A binder for this site on tRNA (guanine-N(7)-)-methyltransferase faced a mixed surface: hydrophobic and aromatic side chains lay among loops and helices rich in arginine and lysine. Burying nonpolar groups releases water, but covering a charge without supplying a partner is costly, and one small protein had to manage both.

The target sequence was: MSEFDPNPPRRNFYGRRHGKTLRQSQKGYLSEDLGSLRPRGITVQENPERKPVAPSTIFGDDRPVWLEVGFGGGEHMVHMAARYPEIGIIGCEPFINGVAMLLGKIRAAGVENVSVHPGDARDLMDVLPDASIDKAFLNYPDPWPKARHHRRRFVTPEHLIPLARVMKPGAEFRVATDIPDYVRQTLEEVPQAGFDLVAEGPQAWEDWPSTRYEQKALREGRVPHYVTFRRRS

The starting design, an 80-residue minibinder, was: QRDMSEAEILRIMIELLMAMLYELIEMYAIIMDKIEEAEDDDDDDDDDDELYDELEELNEISQEVMGIYFVFQMELEERQ

A model of the two together, with the target as the first chain:
Amino acid sequence: MSEFDPNPPRRNFYGRRHGKTLRQSQKGYLSEDLGSLRPRGITVQENPERKPVAPSTIFGDDRPVWLEVGFGGGEHMVHMAARYPEIGIIGCEPFINGVAMLLGKIRAAGVENVSVHPGDARDLMDVLPDASIDKAFLNYPDPWPKARHHRRRFVTPEHLIPLARVMKPGAEFRVATDIPDYVRQTLEEVPQAGFDLVAEGPQAWEDWPSTRYEQKALREGRVPHYVTFRRRS
Amino acid sequence: QRDMSEAEILRIMIELLMAMLYELIEMYAIIMDKIEEAEDDDDDDDDDDELYDELEELNEISQEVMGIYFVFQMELEERQ
């Protein structure tokens, strides 16, 4: 039986949101809005001793806090922030194009319960206290399709062990991807890092926003897969 | 004979750093297009290793530029 194709045809590596020209207004948001929306003390430049940065210092109270790893252009992050105004959402995105796009969406939606880290998630996870995150999302992560590059994927011990540390016992970790081999690695690696598989399949979560990326994936014959994990007690 | 103030120097540096960030965005898009083309070519897997290394280096440079931009922006705010 060999009907599984681990490397199905794709339009491009980051076909979703990467590489698009920013509007002039989006470029302006980087200089005007990001400074007040970013968490302080996250990078080694700002915090060389890596002192803890509690989410309560970011949002000013003890509200539940969610982490979105690799928010891309921010469509999911803004949707969740608007849907759950009582939740604080911290997003990480190393690529400045995505950050600028999210800032525009934040302004348009008027959401205030967000914090935007323009960098690698590990910067943030290094300084977050143990068991400080109530939910995490990994949506359409970089696929790294060739086997020699799978070590670069987020679903590896280098990223998953710190993620498990910062997440509360019982907290939910959601993974969405349209890359079959990424699904395989997710199901293999995440449980080994301190998570229990709760559910997986083609059915999205009730509060999942329909996105342009997802619609494009479906038109191109790729099938989204949605996986729910729970941080093991 | 006019000497530039520290605030005027900071504003120029901030503008240059933002312009650098915009160029890094364009370079990133170019590298990603090359990676996509290399991934479509089944008979040369080694060529994209250099492209991924360039992408990592570009990301590191972008993070450094962003960090310096924030430091200068905060210094400018303190002088106002």

The binder's first helix laid M18, Y22, I25 and Y28 against target L30, K27, I96 and F95, respectively. Its second helix offered carboxylates to target K146, R148 and R152, and farther along placed M66 and F70 against target L34 and P118. All structures and binding effects described here came from computation, not experiment. Each mutant was built on the incumbent, the best design so far, and compared with it. Substitutions always refer to the binder.

The first mutant combined M18V, E36T and D49Q, and predicted affinity fell. The shorter V18 lost contact with target L30, while T36 gained a hydrogen bond to the backbone of target Y14. Q49 hydrogen-bonded to target R148 and H149 but, being neutral, could not keep the salt bridge to R148. Either loss might have outweighed the gain.

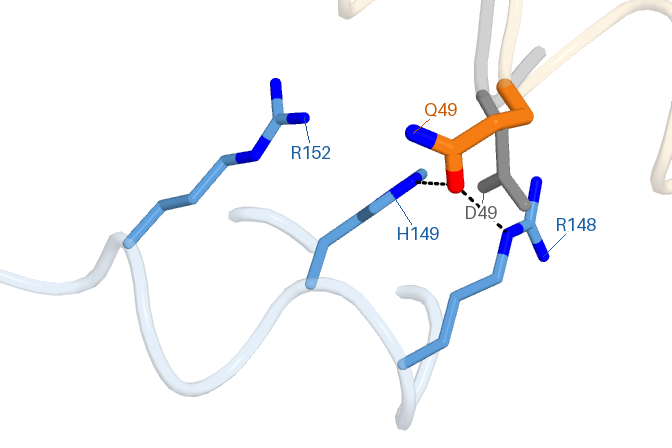
D49Q beside target R148, H149 and R152, with the old side chain in gray, the new one in orange and target residues in blue. Each close-up shows one of several predicted models, with close polar atoms joined by dashes; the text goes by what most predictions agree on, which may be fewer bonds.

With D49E and Y52L, predicted affinity held about level. Glutamate preserved both the salt bridge to target R148 and the hydrogen bond to H149, and leucine packed against target W144 and H149 as tyrosine had. Similar chemistry apparently served similar roles, and the starting design remained the incumbent.

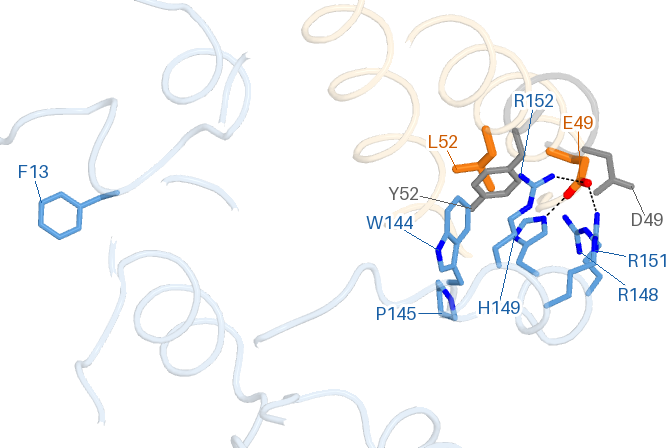
D49E and Y52L near target W144, R148 and H149.

Introducing I25T and E39R raised predicted affinity. In the first helix, the smaller, more polar T25 only grazed target I96 and N97, and R39 left target K146 to brush P145. Binder F70 gained contact with target E46. Lighter contact at both substituted positions did not readily explain the improvement, but this mutant became the incumbent.

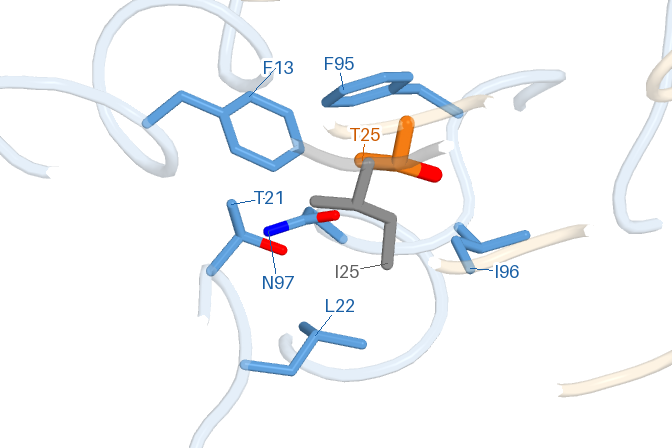
I25T near target F95, I96 and N97.

D45T, D53T and I68S together left predicted affinity essentially unchanged. The binder shifted, moving the backbone hydrogen bond at position 45 from target R148 to K146. T53 gave up the salt bridge to target R152, and S68 remained marginal to the interface. That bridge seemed dispensable here, though new first-helix packing may have compensated. The incumbent stayed.

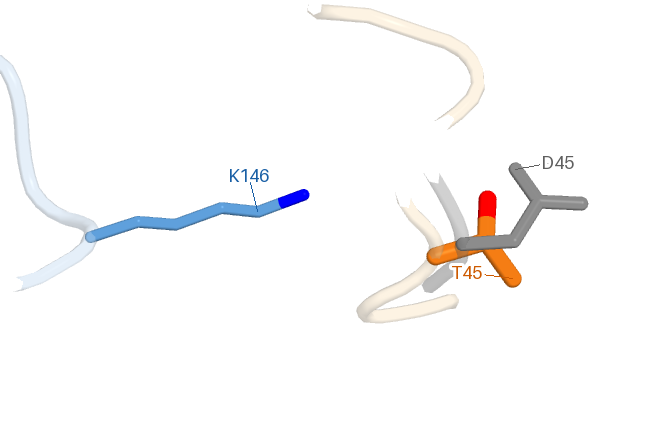
D45T beside target K146, with the old binder superimposed on the new pose.

Predicted affinity fell for the mutant carrying D3L, Y22I and R79L. Positions 3 and 79 had no stable target contact before or after. I22, in the first helix, retained target L22 and K27 but no longer reached I96. Losing the ring's reach was a plausible cause, although the two distant leucines could also have mattered.

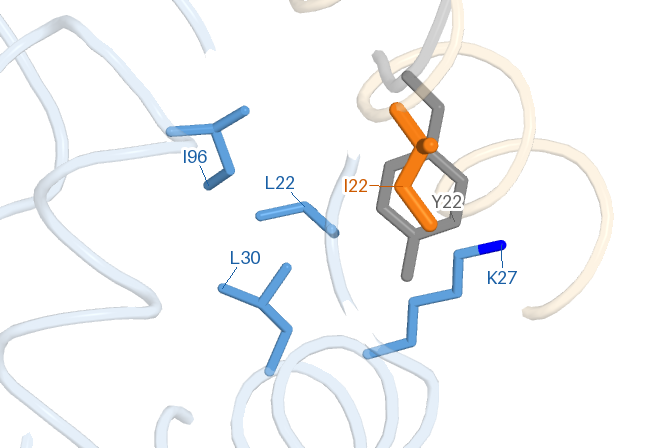
Y22I among target L22, K27, L30 and I96.

Pairing the reversion T25I with D45E lowered predicted affinity. Isoleucine packed against target L22, I96 and N97, and position 45 switched its backbone hydrogen bond from target R148 to K146. As the binder moved, its Y22 lost target L22 and its F70 lost target E46. Fuller packing at position 25 may have come at the expense of fit elsewhere.

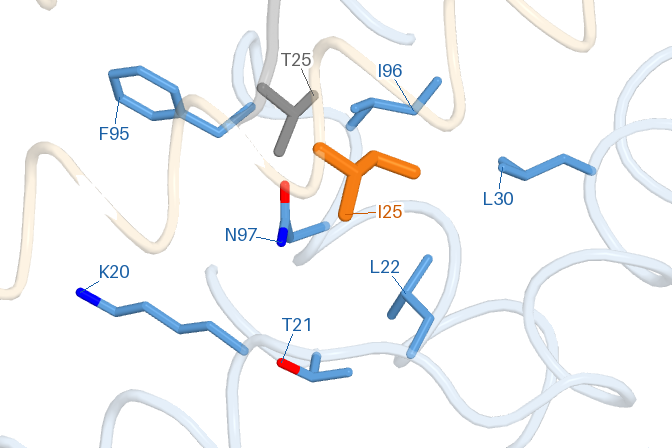
T25I near target L22, F95, I96 and N97.

The combination Y22S, D49W and M66W produced a steep fall in predicted affinity. W66, in the second helix, extended methionine's contact with target P118 to L34, I96 and V99 and hydrogen-bonded to the P94 backbone. However, S22 traded the ring's packing for a hydrogen bond to the backbone of target K20, W49 abandoned target R148 and H149, and the binder shifted. One well-packed tryptophan apparently could not offset these changes.

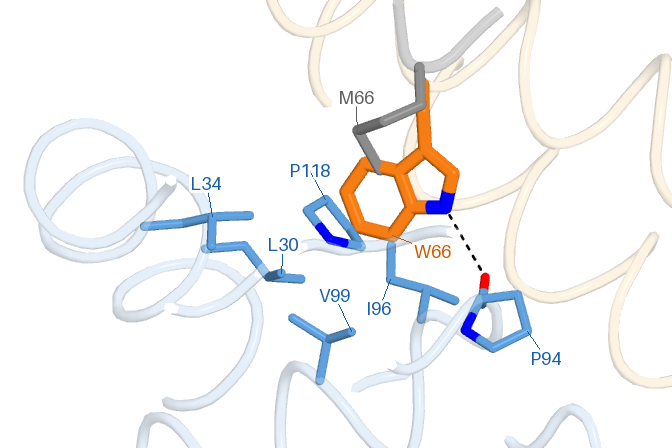
M66W among target L34, P94, I96, V99 and P118.

Little happened to predicted affinity with D48P and Y52K. Proline forfeited the salt bridges to target K146 and R148, and lysine kept target W144 but not H149. In the shifted pose, binder D49 also lost its bridge to R148, while binder M18 and L21 gained packing on target S31 and I96. These gains may have balanced the losses; the incumbent was retained.

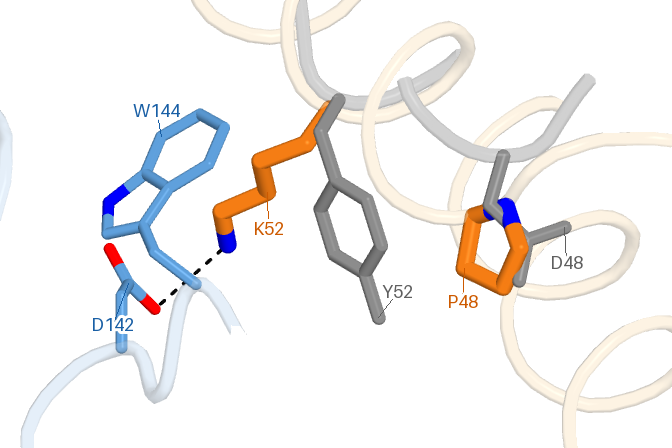
Y52K and D48P, with target D142 and W144 shown and the old binder superimposed on the new pose.

Y22W, D48Q and G67Q gave a mutant whose predicted affinity fell. W22 lay against target Q26 and K27, leaving the hydrophobic L22 and I96. Q48 lost the bridges to target K146 and R148, while Q67 gained a hydrogen bond to target Q45. The binder's shift also brought its R39 near target R222, a potentially repulsive pairing. No single cause could be separated.

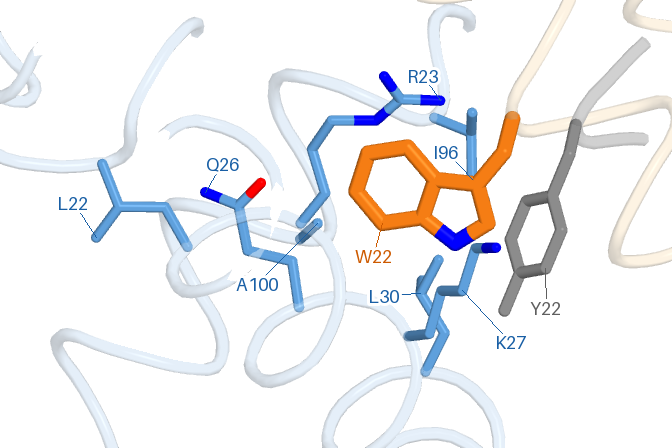
Y22W near target L22, Q26, K27 and I96.

When D44N was combined with F70P, predicted affinity fell sharply. N44, in a binder loop, lost the salt bridges to target K146 and R148. F70 had packed against target L34, R38, E46 and P118, but proline retained only R38, and the binder moved. Lacking a backbone NH, proline probably also disturbed the second helix.

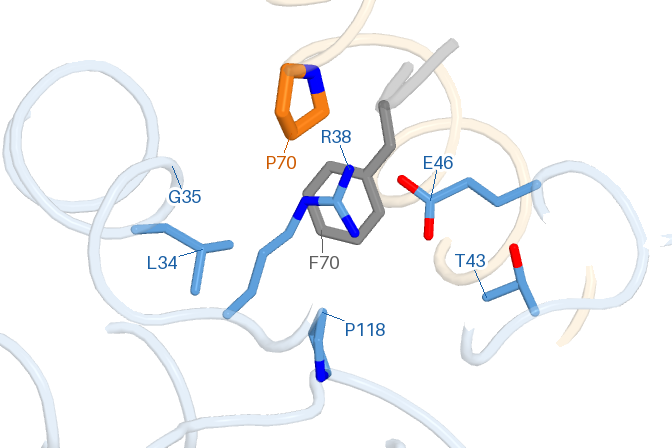
F70P near target L34, R38, E46 and P118.

Predicted affinity rose with A29M, I30V and D48E. Alanine had made no lasting contact, whereas the long, flexible M29 reached from the first helix to target H18, G19, K20 and F95. V30 stayed out of the interface. E48 kept the bridges to target K146 and R148 and added packing on H149, and binder D45 now bridged to K146 and R148 too. New packing and charge pairing could both have helped, and all three substitutions entered the incumbent.

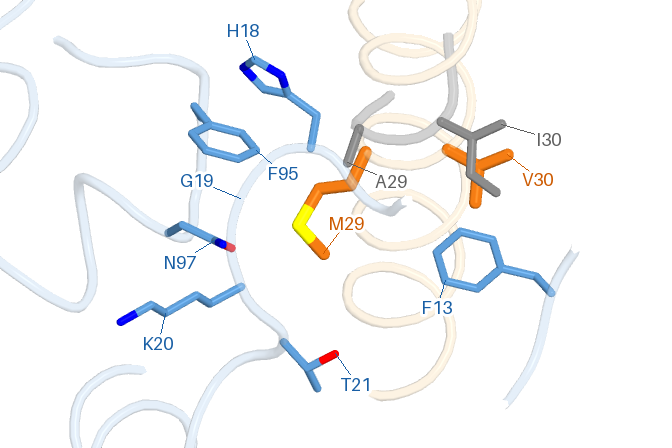
A29M and I30V, with target H18, G19, K20 and F95 shown.

A large fall in predicted affinity followed M18R, Y28H and Y69A. R18 packed on target S31 instead of L30, H28 still met target F95, and A69 lost a light touch on target L30 and S31. Binder E48 also lost its bridge to target R148. Replacing methionine with a charged residue beside a leucine was one likely cost.

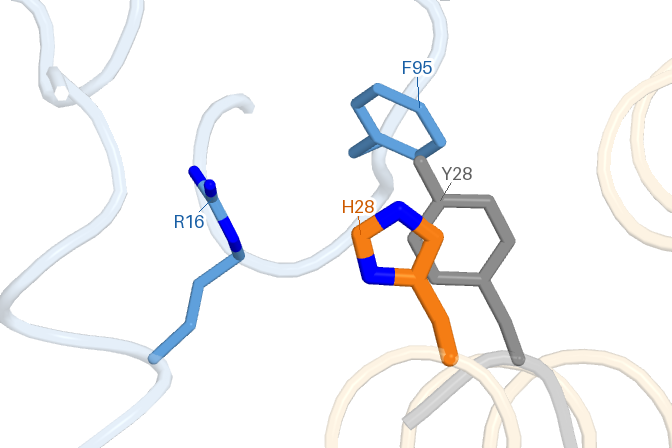
Y28H beside target R16 and F95.

M66Y, M74E and E77D drove predicted affinity far down. Y66 packed on target P118 just as methionine had. E74 gave up packing on target E46 and formed a salt bridge to target R40, which the shortened D77 no longer reached. These modest exchanges along the second helix did not account for so large an effect.

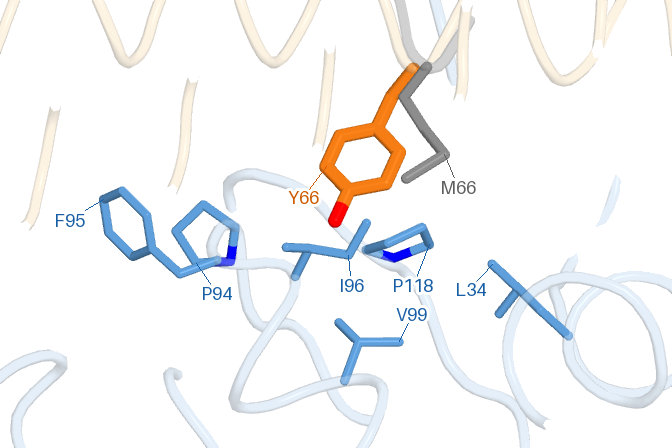
M66Y near target L34, I96 and P118.

For D45S, E56W and F70P, predicted affinity dropped steeply. S45 lost the bridges to target K146 and R148, and W56 replaced a bridge to target R152 with packing on W144 and R152. P70 again held only target R38, and the binder shifted. Two heavy losses sharing F70P cast suspicion on the proline, although both mutants also removed acidic side chains.

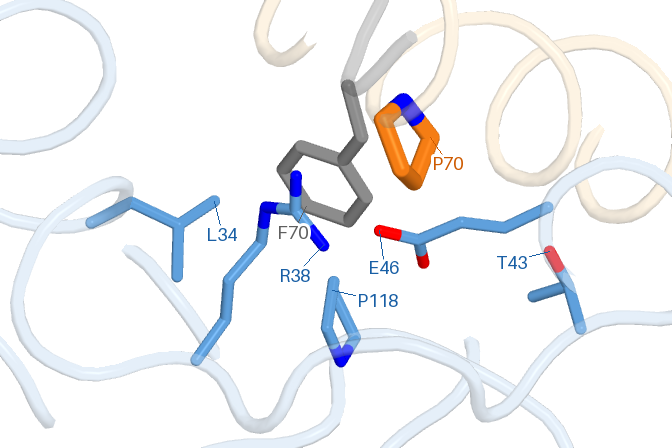
F70P with target L34, R38, T43, E46 and P118.

The mutant bearing E26L, D33P and D45N fell far below the incumbent in predicted affinity. L26 could not hydrogen-bond to target T21, P33 lost contact with target R17 and H18, and neutral N45 formed neither of aspartate's salt bridges. The binder shifted, and its M29 left target F95. A proline within the first helix may have compounded the polar losses.

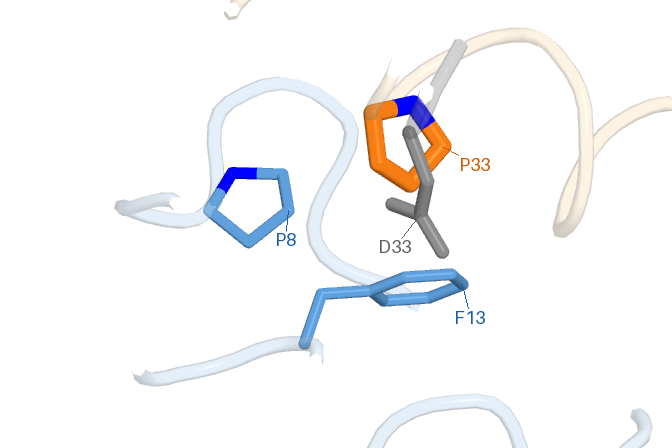
D33P, with target P8 and F13 shown and the old binder superimposed on the new pose.

With E50A, E56D and M74T, predicted affinity rose. Position 50 made no stable target contact with either side chain, and D56 preserved the bridge to target R152 despite being shorter. T74 exchanged packing on target E46 for a hydrogen bond to target R38. That bond was a plausible contributor, though not an isolated one, and the mutant became the incumbent.

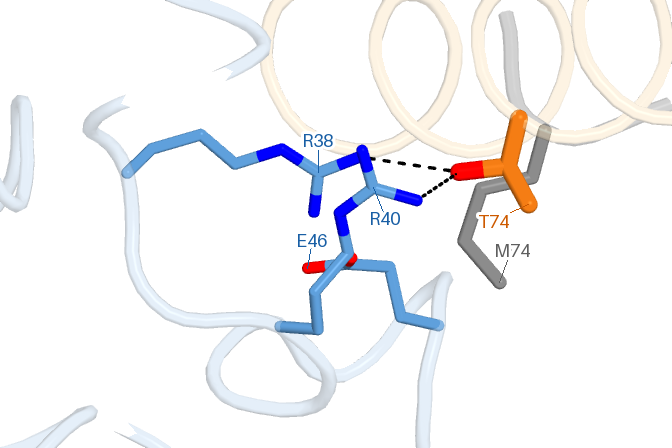
M74T near target R38, R40 and E46.

This was the best design overall, with a confidently modelled interface and predicted affinity far above the start. It carried I25T, A29M, I30V, E39R, D48E, E50A, E56D and M74T.

Its sequence was: QRDMSEAEILRIMIELLMAMLYELTEMYMVIMDKIEEARDDDDDDDDEDALYDELDELNEISQEVMGIYFVFQTELEERQ

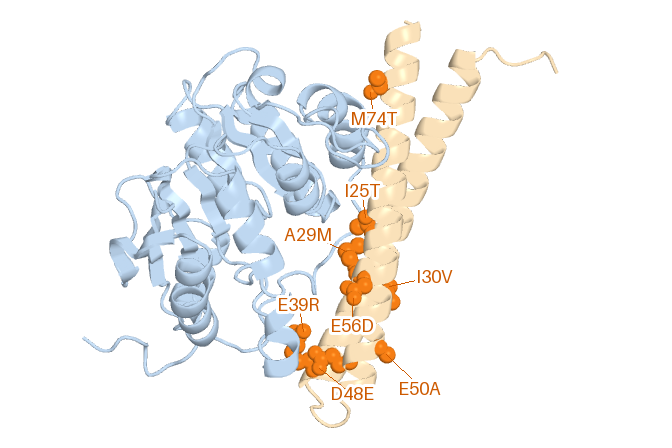
The final complex, with the target in pale blue, the binder in pale orange and side chains differing from the start as orange spheres.

Because substitutions came in groups, the lessons remained inferences. On the first helix, the predictions favored methionine at 18 against target L30, tyrosine at 22 against target L22 and K27, and a small threonine at 25, with Y28 and M29, around target F95. Binder E26 supplied a hydrogen bond to target T21.

On the second helix, they favored carboxylates at 45, 48 and 49 facing target K146 and R148, and at 56 facing target R152, although some salt bridges could be lost without a net predicted cost. Tyrosine or leucine at 52 covered target W144. Methionine at 66 and phenylalanine at 70 packed on target P118, while threonine at 74 and glutamate at 77 engaged target R38 and R40.

The predictions argued against mutants that replaced M18 or Y22, put large aromatics at 66, or removed the charge at 49. Above all, they favored keeping proline out of helical positions 33 and 70.